Client: The target is the ferric uptake regulation protein from Thermodesulfobacteriota.

Target sequence: MEALDQFKQFLQQRGLKFTRERDRIFQAIVDFEKPFDVDGLLFHLKQHEVKTSKATIYRTLQLLLESGLLRTISLSPSDHRSNLYSLCGKFRAYDHLVCTGCGKVTDVEKKQICDSCRLITEERGYQLESHSLRIFALCPDCQKKGLRVC

Starting minibinder sequence: SLLAEYQAGPPTSSAGILRAIRELLDQPERSVEVYRFVLSLADSFLELNGPEAFTDIADLMDRAEDGMEEAEEAEEAAQ

The predicted pose of the binder on its target:
Amino acid sequence: MEALDQFKQFLQQRGLKFTRERDRIFQAIVDFEKPFDVDGLLFHLKQHEVKTSKATIYRTLQLLLESGLLRTISLSPSDHRSNLYSLCGKFRAYDHLVCTGCGKVTDVEKKQICDSCRLITEERGYQLESHSLRIFALCPDCQKKGLRVC
Amino acid sequence: SLLAEYQAGPPTSSAGILRAIRELLDQPERSVEVYRFVLSLADSFLELNGPEAFTDIADLMDRAEDGMEEAEEAEEAAQ
Repeated sequence: MEALDQFKQFLQQRGLKFTRERDRIFQAIVDFEKPFDVDGLLFHLKQHEVKTSKATIYRTLQLLLESGLLRTISLSPSDHRSNLYSLCGKFRAYDHLVCTGCGKVTDVEKKQICDSCRLITEERGYQLESHSLRIFALCPDCQKKGLRVC
Repeated sequence: SLLAEYQAGPPTSSAGILRAIRELLDQPERSVEVYRFVLSLADSFLELNGPEAFTDIADLMDRAEDGMEEAEEAEEAAQ
């Protein structure tokens, strides 16, 4: 069953309408290639001339989370504004190098990371859904400036 | 008229905002303008209280969203 059909069914079960605004927000979420935050989604909708409010976005995200179609990726346990969102099944890995000197963030895509996560979960009988690894290191530019790992 | 009153002097407290949302949703006027203003009040409420306050206004937002869709359909049918 497609995610859109699952969302419509969820809304119907809750006695809610699948409105044009909810449809537009859902389609915008489908367009993202990386996890997104509320401000990024709002900006994307405005770029495509979709008039909406932050309240409507938050409510739609809440409904999608309750339906099981969306998940959160917490960047900080204590700050909800740092939460990212992703459709379940669209994004399996969200791994980054973070420079401890300058804060530069670089995407990491390595088969070895994915294979290790797969082996760990299989060996324990868990079903792998996703992983999020942050690697803190000093980038080459900061090393050239004489910065050092503590 | 109720819409015009709140547009001229929007509430600034959490309780005042919730009261305005409920009053606007409970009145008989079913225009897109009323529902858009209700959603803007919801933005103000969440700005004051944070996104975790969604449980406090979720039903009101659902009423506003459904009402706005119905009002938009009605305006299109009248053209």

Consultant: All structures here, and the binding outcomes drawn from them, are computed rather than measured.

Client: The first mutant is D43->Q. The binder's D43, in helix 3, rests against target S53 and K54 and hydrogen-bonds to the backbone of K54 and A55. What happens?

Consultant: It is predicted to bind far worse, and no reliable pose emerges. Glutamine is longer and neutral, so it probably cannot reproduce aspartate's hold on that backbone.

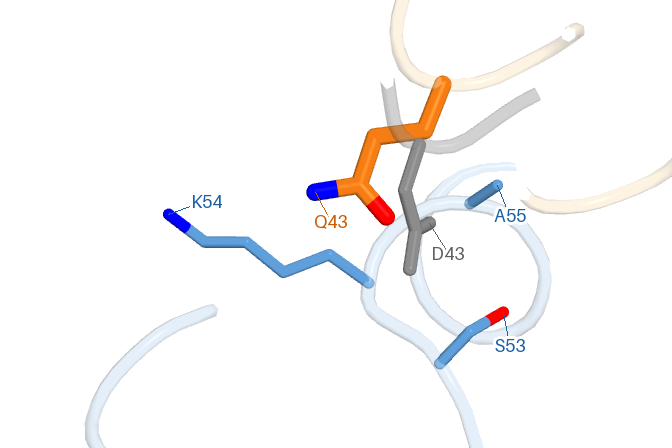
D43->Q beside target S53, K54 and A55, with the old side chain gray, the new one orange and target residues blue. In every panel, a dashed line is a polar contact in that particular model; the description keeps to bonds found in a majority of the models.

Client: What about M61->V, in helix 4? The methionine lies against target A55 and R59.

Consultant: This mutant outperforms the start by a wide margin in silico and becomes the baseline. Valine keeps both contacts. Binder F54 now reaches target A55, binder D62 presses against target R59, and binder E65 gains a hydrogen bond to target T56 while losing its packing against T19. A compact side chain may let the helix seat more snugly.

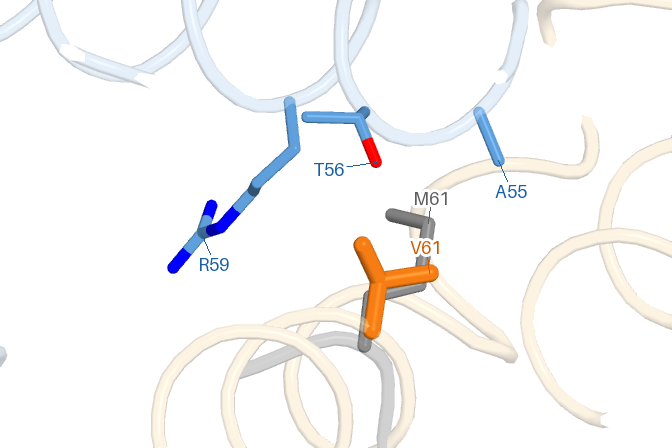
M61->V with target A55, T56 and R59.

Client: Binder L39, in helix 3, only grazes target S53, A55 and T56. How does L39->I fare?

Consultant: It underperforms the baseline in silico. Isoleucine grazes the same residues, but contacts elsewhere disappear, including binder D43's packing against target K54 and binder E65's hydrogen bond to target T19. Branching near the backbone may shift the helix a little.

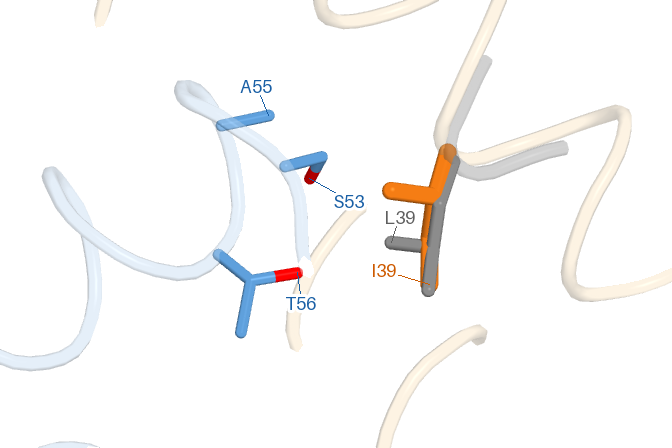
L39->I with target S53, A55 and T56.

Client: And E76->P? That glutamate, late in helix 4, forms a salt bridge with target R20.

Consultant: Predicted binding is worse. Proline makes no lasting target contact, and binder D66 loses its bonds to target R22 and the K17 backbone. The cause could be the missing charge, proline's disruption of the helix, or both.

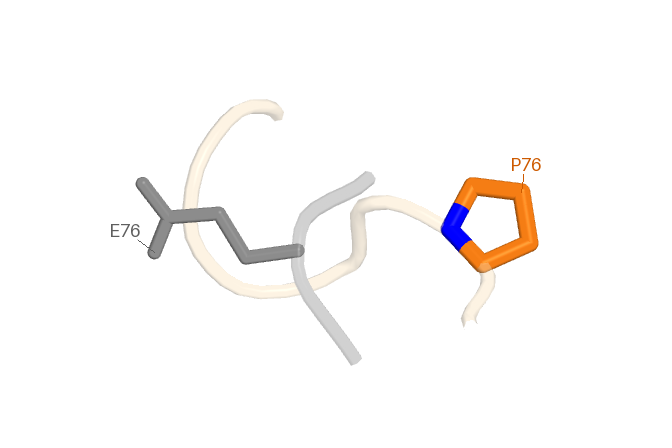
E76->P with the old binder laid onto the new pose and no target residue near enough to draw.

Client: Binder E65, in helix 4, hydrogen-bonds to target T19 and T56 and leans on E21 and T56. What does E65->S do?

Consultant: It performs about the same in silico, so E65 stays. Serine merely brushes target T19, R22 and T56, which suggests that the glutamate's hydrogen bonds bring little net benefit.

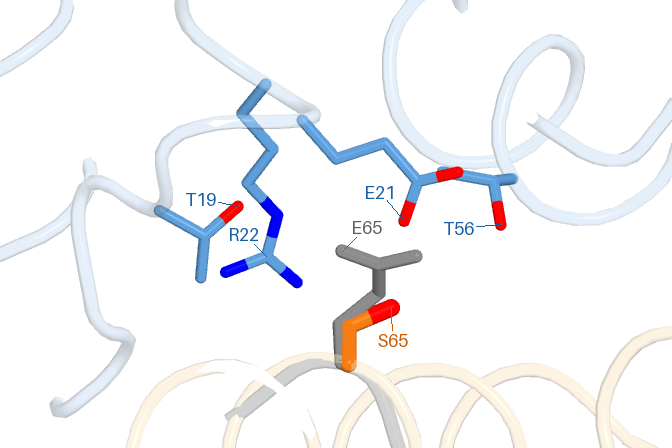
E65->S with target T19, E21, R22 and T56.

Client: What about V61->I, where the baseline's valine touches target A55 and R59?

Consultant: The prediction hardly moves, and valine is kept. Isoleucine touches the same pair, though binder F54 loses target A55. Both side chains branch at the beta carbon, a shape that may suit this spot better than long, flexible methionine.

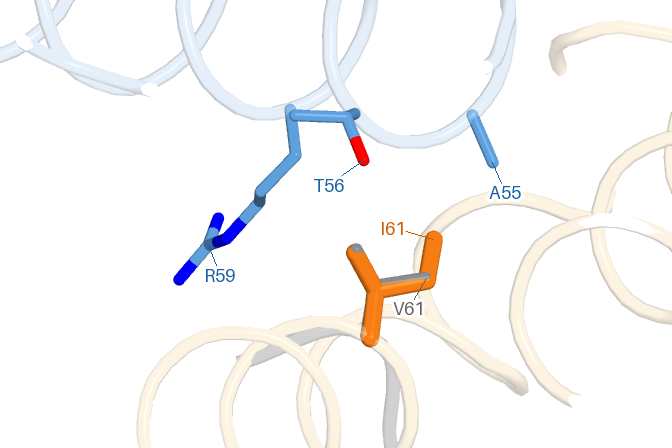
V61->I with target A55, T56 and R59.

Client: E65->R reverses the charge of the residue touching target T19, E21 and T56. How does it do?

Consultant: It underperforms heavily in silico. Arginine forms a salt bridge with target E21, but the hydrogen bonds to both threonines go. Since serine does without those, the likelier problem is a bulky positive group near target R20 and R22.

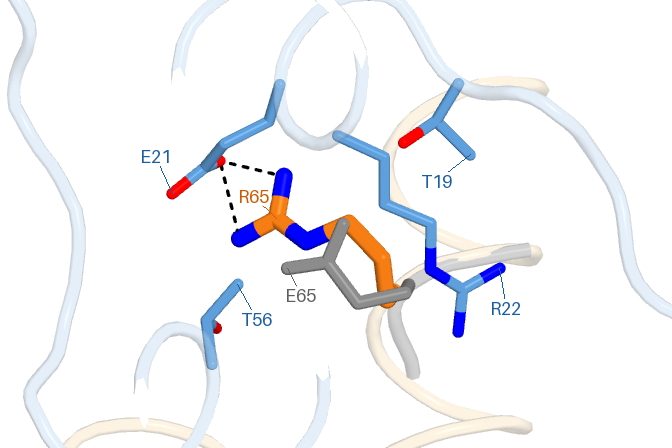
E65->R with target T19, E21, R22 and T56.

Client: And D43->P, replacing the aspartate that bonds to the backbone of target K54 and A55?

Consultant: This mutant is predicted to bind far worse and cannot be placed on the target with confidence. Proline's side chain cannot accept those hydrogen bonds, and it may also distort helix 3.

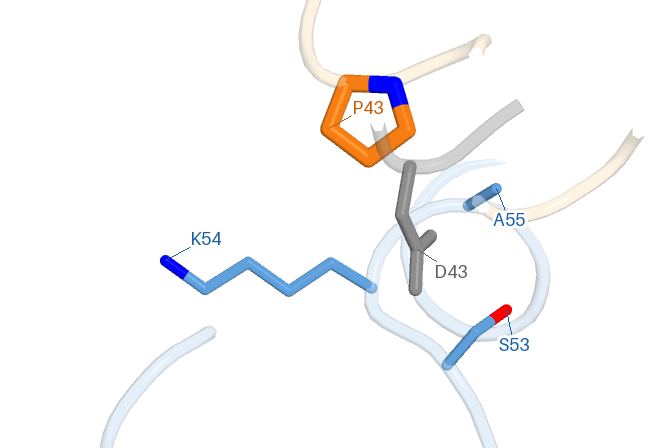
D43->P with target S53, K54 and A55.

Client: E65->D shortens the side chain that hydrogen-bonds to target T19 and T56. Does that matter?

Consultant: In silico it is roughly level with the baseline, which stands. Aspartate keeps the T56 bond, loses T19 and forms a salt bridge with target R22, perhaps an even trade.

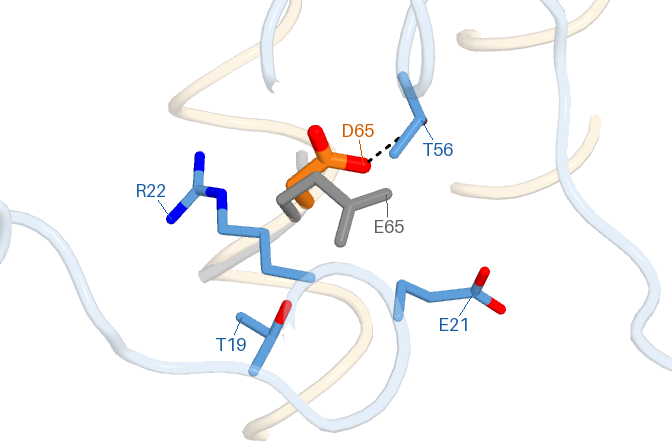
E65->D with target T19, E21, R22 and T56.

Client: What does D43->I do, given the aspartate's contacts with target S53, K54 and A55?

Consultant: Predicted binding is far worse, with no dependable pose to inspect. A hydrocarbon side chain would presumably leave the target's backbone NH groups without a partner.

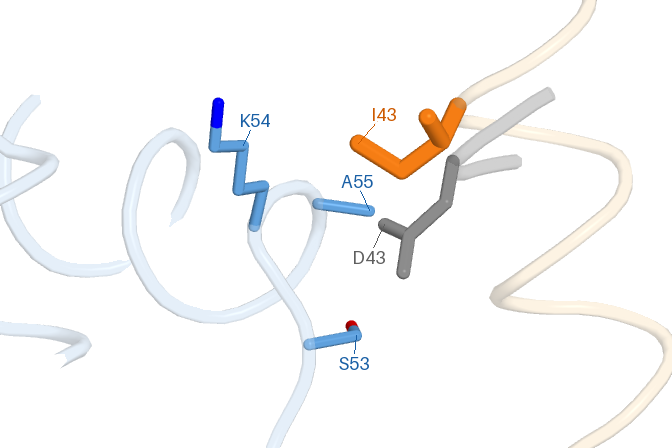
D43->I with target S53, K54 and A55.

Client: And D43->L, facing that same target stretch from S53 to A55?

Consultant: It also underperforms greatly in silico. Leucine touches target K54 but makes no hydrogen bonds. Binder L46 and F54 lose target A55, and binder P51 loses target Y58. Leucine resembles aspartate in shape, so the carboxylate is probably what counts.

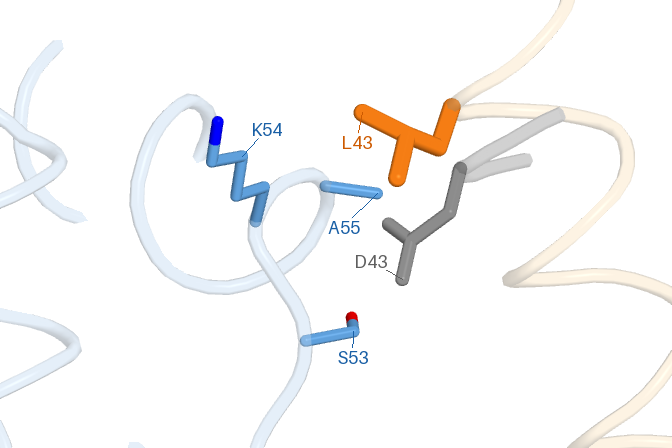
D43->L with target S53, K54 and A55.

Client: Binder A42, in helix 3, has only a glancing contact with target A55. What comes of A42->S?

Consultant: Predicted binding is essentially unchanged, and alanine stays. Serine touches A55 just as lightly, so its hydroxyl seems to find no useful partner.

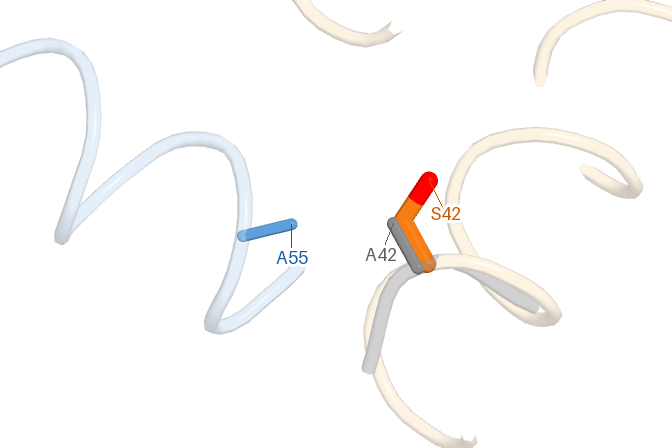
A42->S with target A55.

Client: Binder D62, in helix 4, touches target L16 and R59 and forms salt bridges with R22 and R59. What about D62->S?

Consultant: That mutant is predicted to bind far worse. Serine manages a hydrogen bond to R59 but neither salt bridge. Binder D59 and E65 pair up with target R59 and R22 respectively, without making up the loss, which suggests that the charge's exact placement matters.

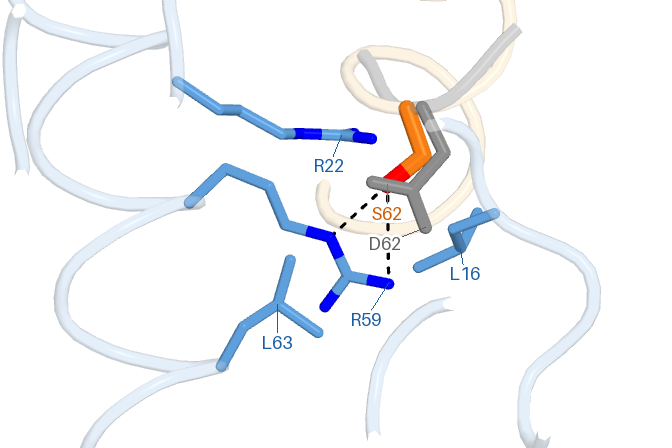
D62->S with target L16, R22, R59 and L63.

Client: How about A58->D? This helix 4 alanine sits against target R59.

Consultant: It about matches the baseline in silico and is not carried forward. Aspartate keeps the contact and adds a salt bridge to R59. The cost of stripping water from the new charge may cancel the attraction.

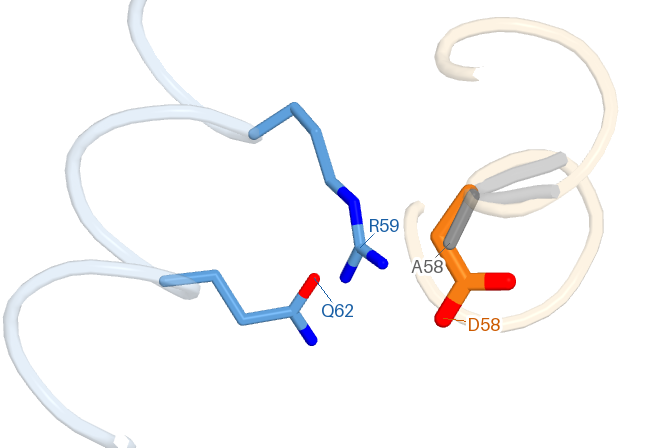
A58->D with target R59 and Q62.

Client: Binder F54, early in helix 4, contacts target A55, Y58, R59 and Q62. What happens with F54->I?

Consultant: It is predicted to bind better, so the baseline now carries M61->V/F54->I. Isoleucine touches only target Y58 and R59, while binder T55 gains a hydrogen bond to target Q62. Removing the ring may make room for that bond while preserving a hydrophobic contact.

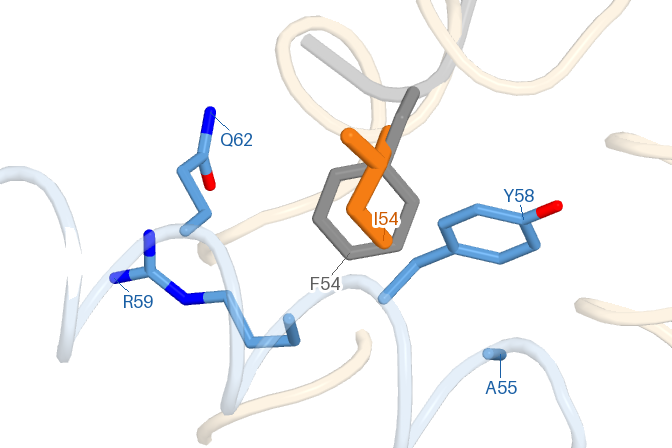
F54->I with target A55, Y58, R59 and Q62.

Client: Binder E69, in helix 4, lies against target K17, T19 and R20, with both a backbone hydrogen bond and a salt bridge to R20. What does E69->Q do?

Consultant: There is no clear change in silico, so E69 remains. Glutamine loses the salt bridge and the K17 contact but still touches T19 and bonds to R20's backbone. This particular charge appears dispensable.

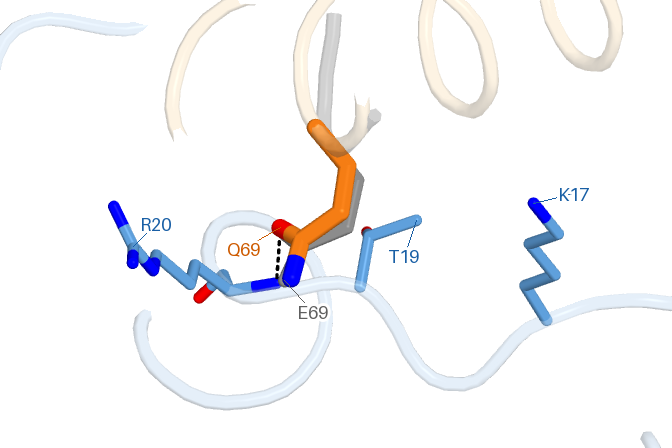
E69->Q with target K17, T19 and R20.

Client: Its neighbour E70 rests on target K17. And E70->Q?

Consultant: It is predicted to bind about as well, and the baseline holds. Glutamine only skims K17, and binder D66 loses its bonds to target K17 and R22. These contacts seem to add little.

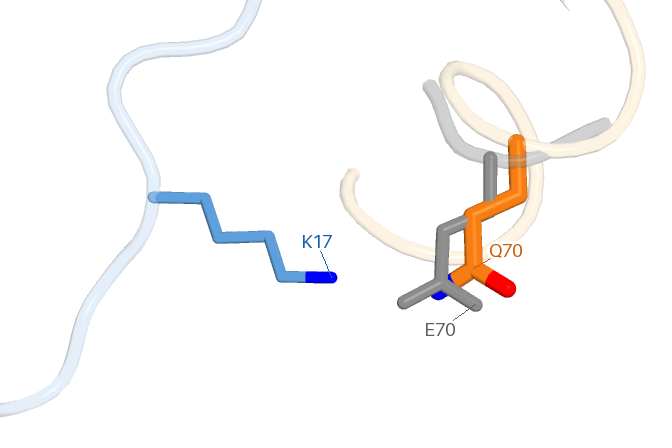
E70->Q with target K17.

Client: What about D62->W, where the aspartate touches target L16 and bridges R22 and R59?

Consultant: The mutant underperforms by a large margin in silico. Tryptophan spreads over target L16, R22, R59 and L63, with a backbone hydrogen bond to R22, but both salt bridges vanish and binder V61 loses target R59. Extra bulk apparently cannot replace a negative charge between the arginines.

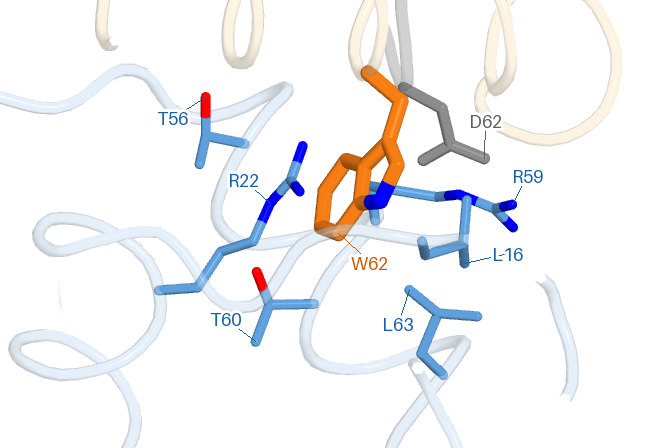
D62->W with target L16, R22, T56, R59, T60 and L63.

Client: How does E65->D fare with I54 in the binder? The glutamate still bonds to target T19 and T56 and touches E21.

Consultant: It comes out about even in silico and is not adopted. Aspartate holds on to T56, this time without a salt bridge to target R22, again suggesting that the exact contacts here matter little.

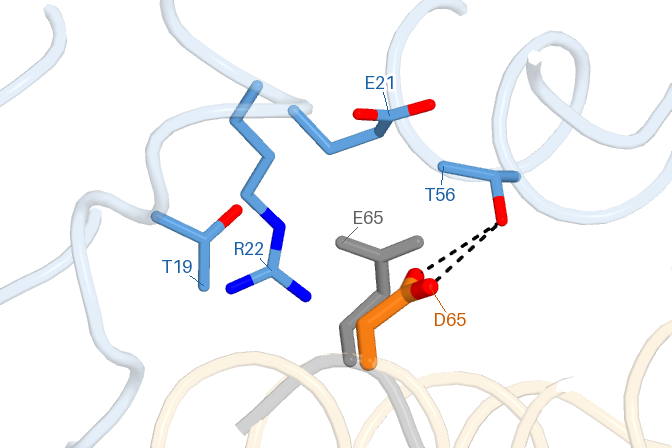
E65->D in the I54 binder, with target T19, E21, R22 and T56.

Client: Which design is best overall?

Consultant: M61->V/F54->I, which is predicted to bind far better than the start and has a confidently modelled interface.

Its sequence: SLLAEYQAGPPTSSAGILRAIRELLDQPERSVEVYRFVLSLADSFLELNGPEAITDIADLVDRAEDGMEEAEEAEEAAQ

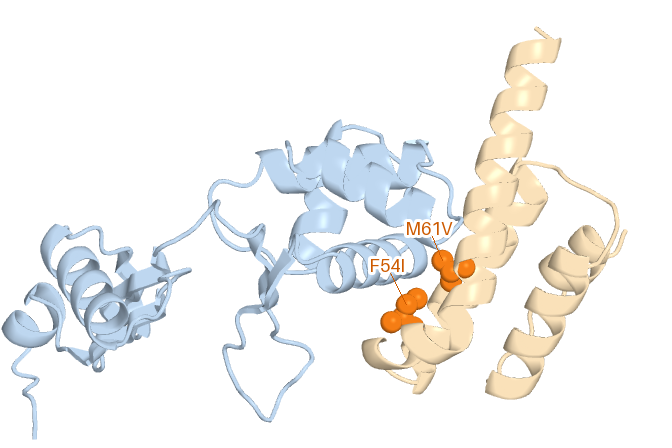
The whole final complex, with the target pale blue, the binder pale orange and the M61->V/F54->I side chains as orange spheres.

Client: So what does this target want from a binder?

Consultant: The predictions favor two aspartate anchors: binder D43 against the backbone of target K54 and A55, and binder D62 between target R22 and R59. Every swap tried at either costs a great deal. They also favor compact, branched hydrophobic side chains on helix 4: valine or isoleucine at 61, facing target A55 and R59, and isoleucine at 54, facing target Y58 and R59.

Elsewhere on the binder there is latitude. Position 65 accepts glutamate, aspartate or serine, either 69 or 70 accepts glutamine, and serine at 42 or aspartate at 58 changes little, so a new salt bridge need not improve predicted binding. Besides leaving the anchors alone, the predictions favor avoiding arginine at 65, proline at 76 and isoleucine in place of L39.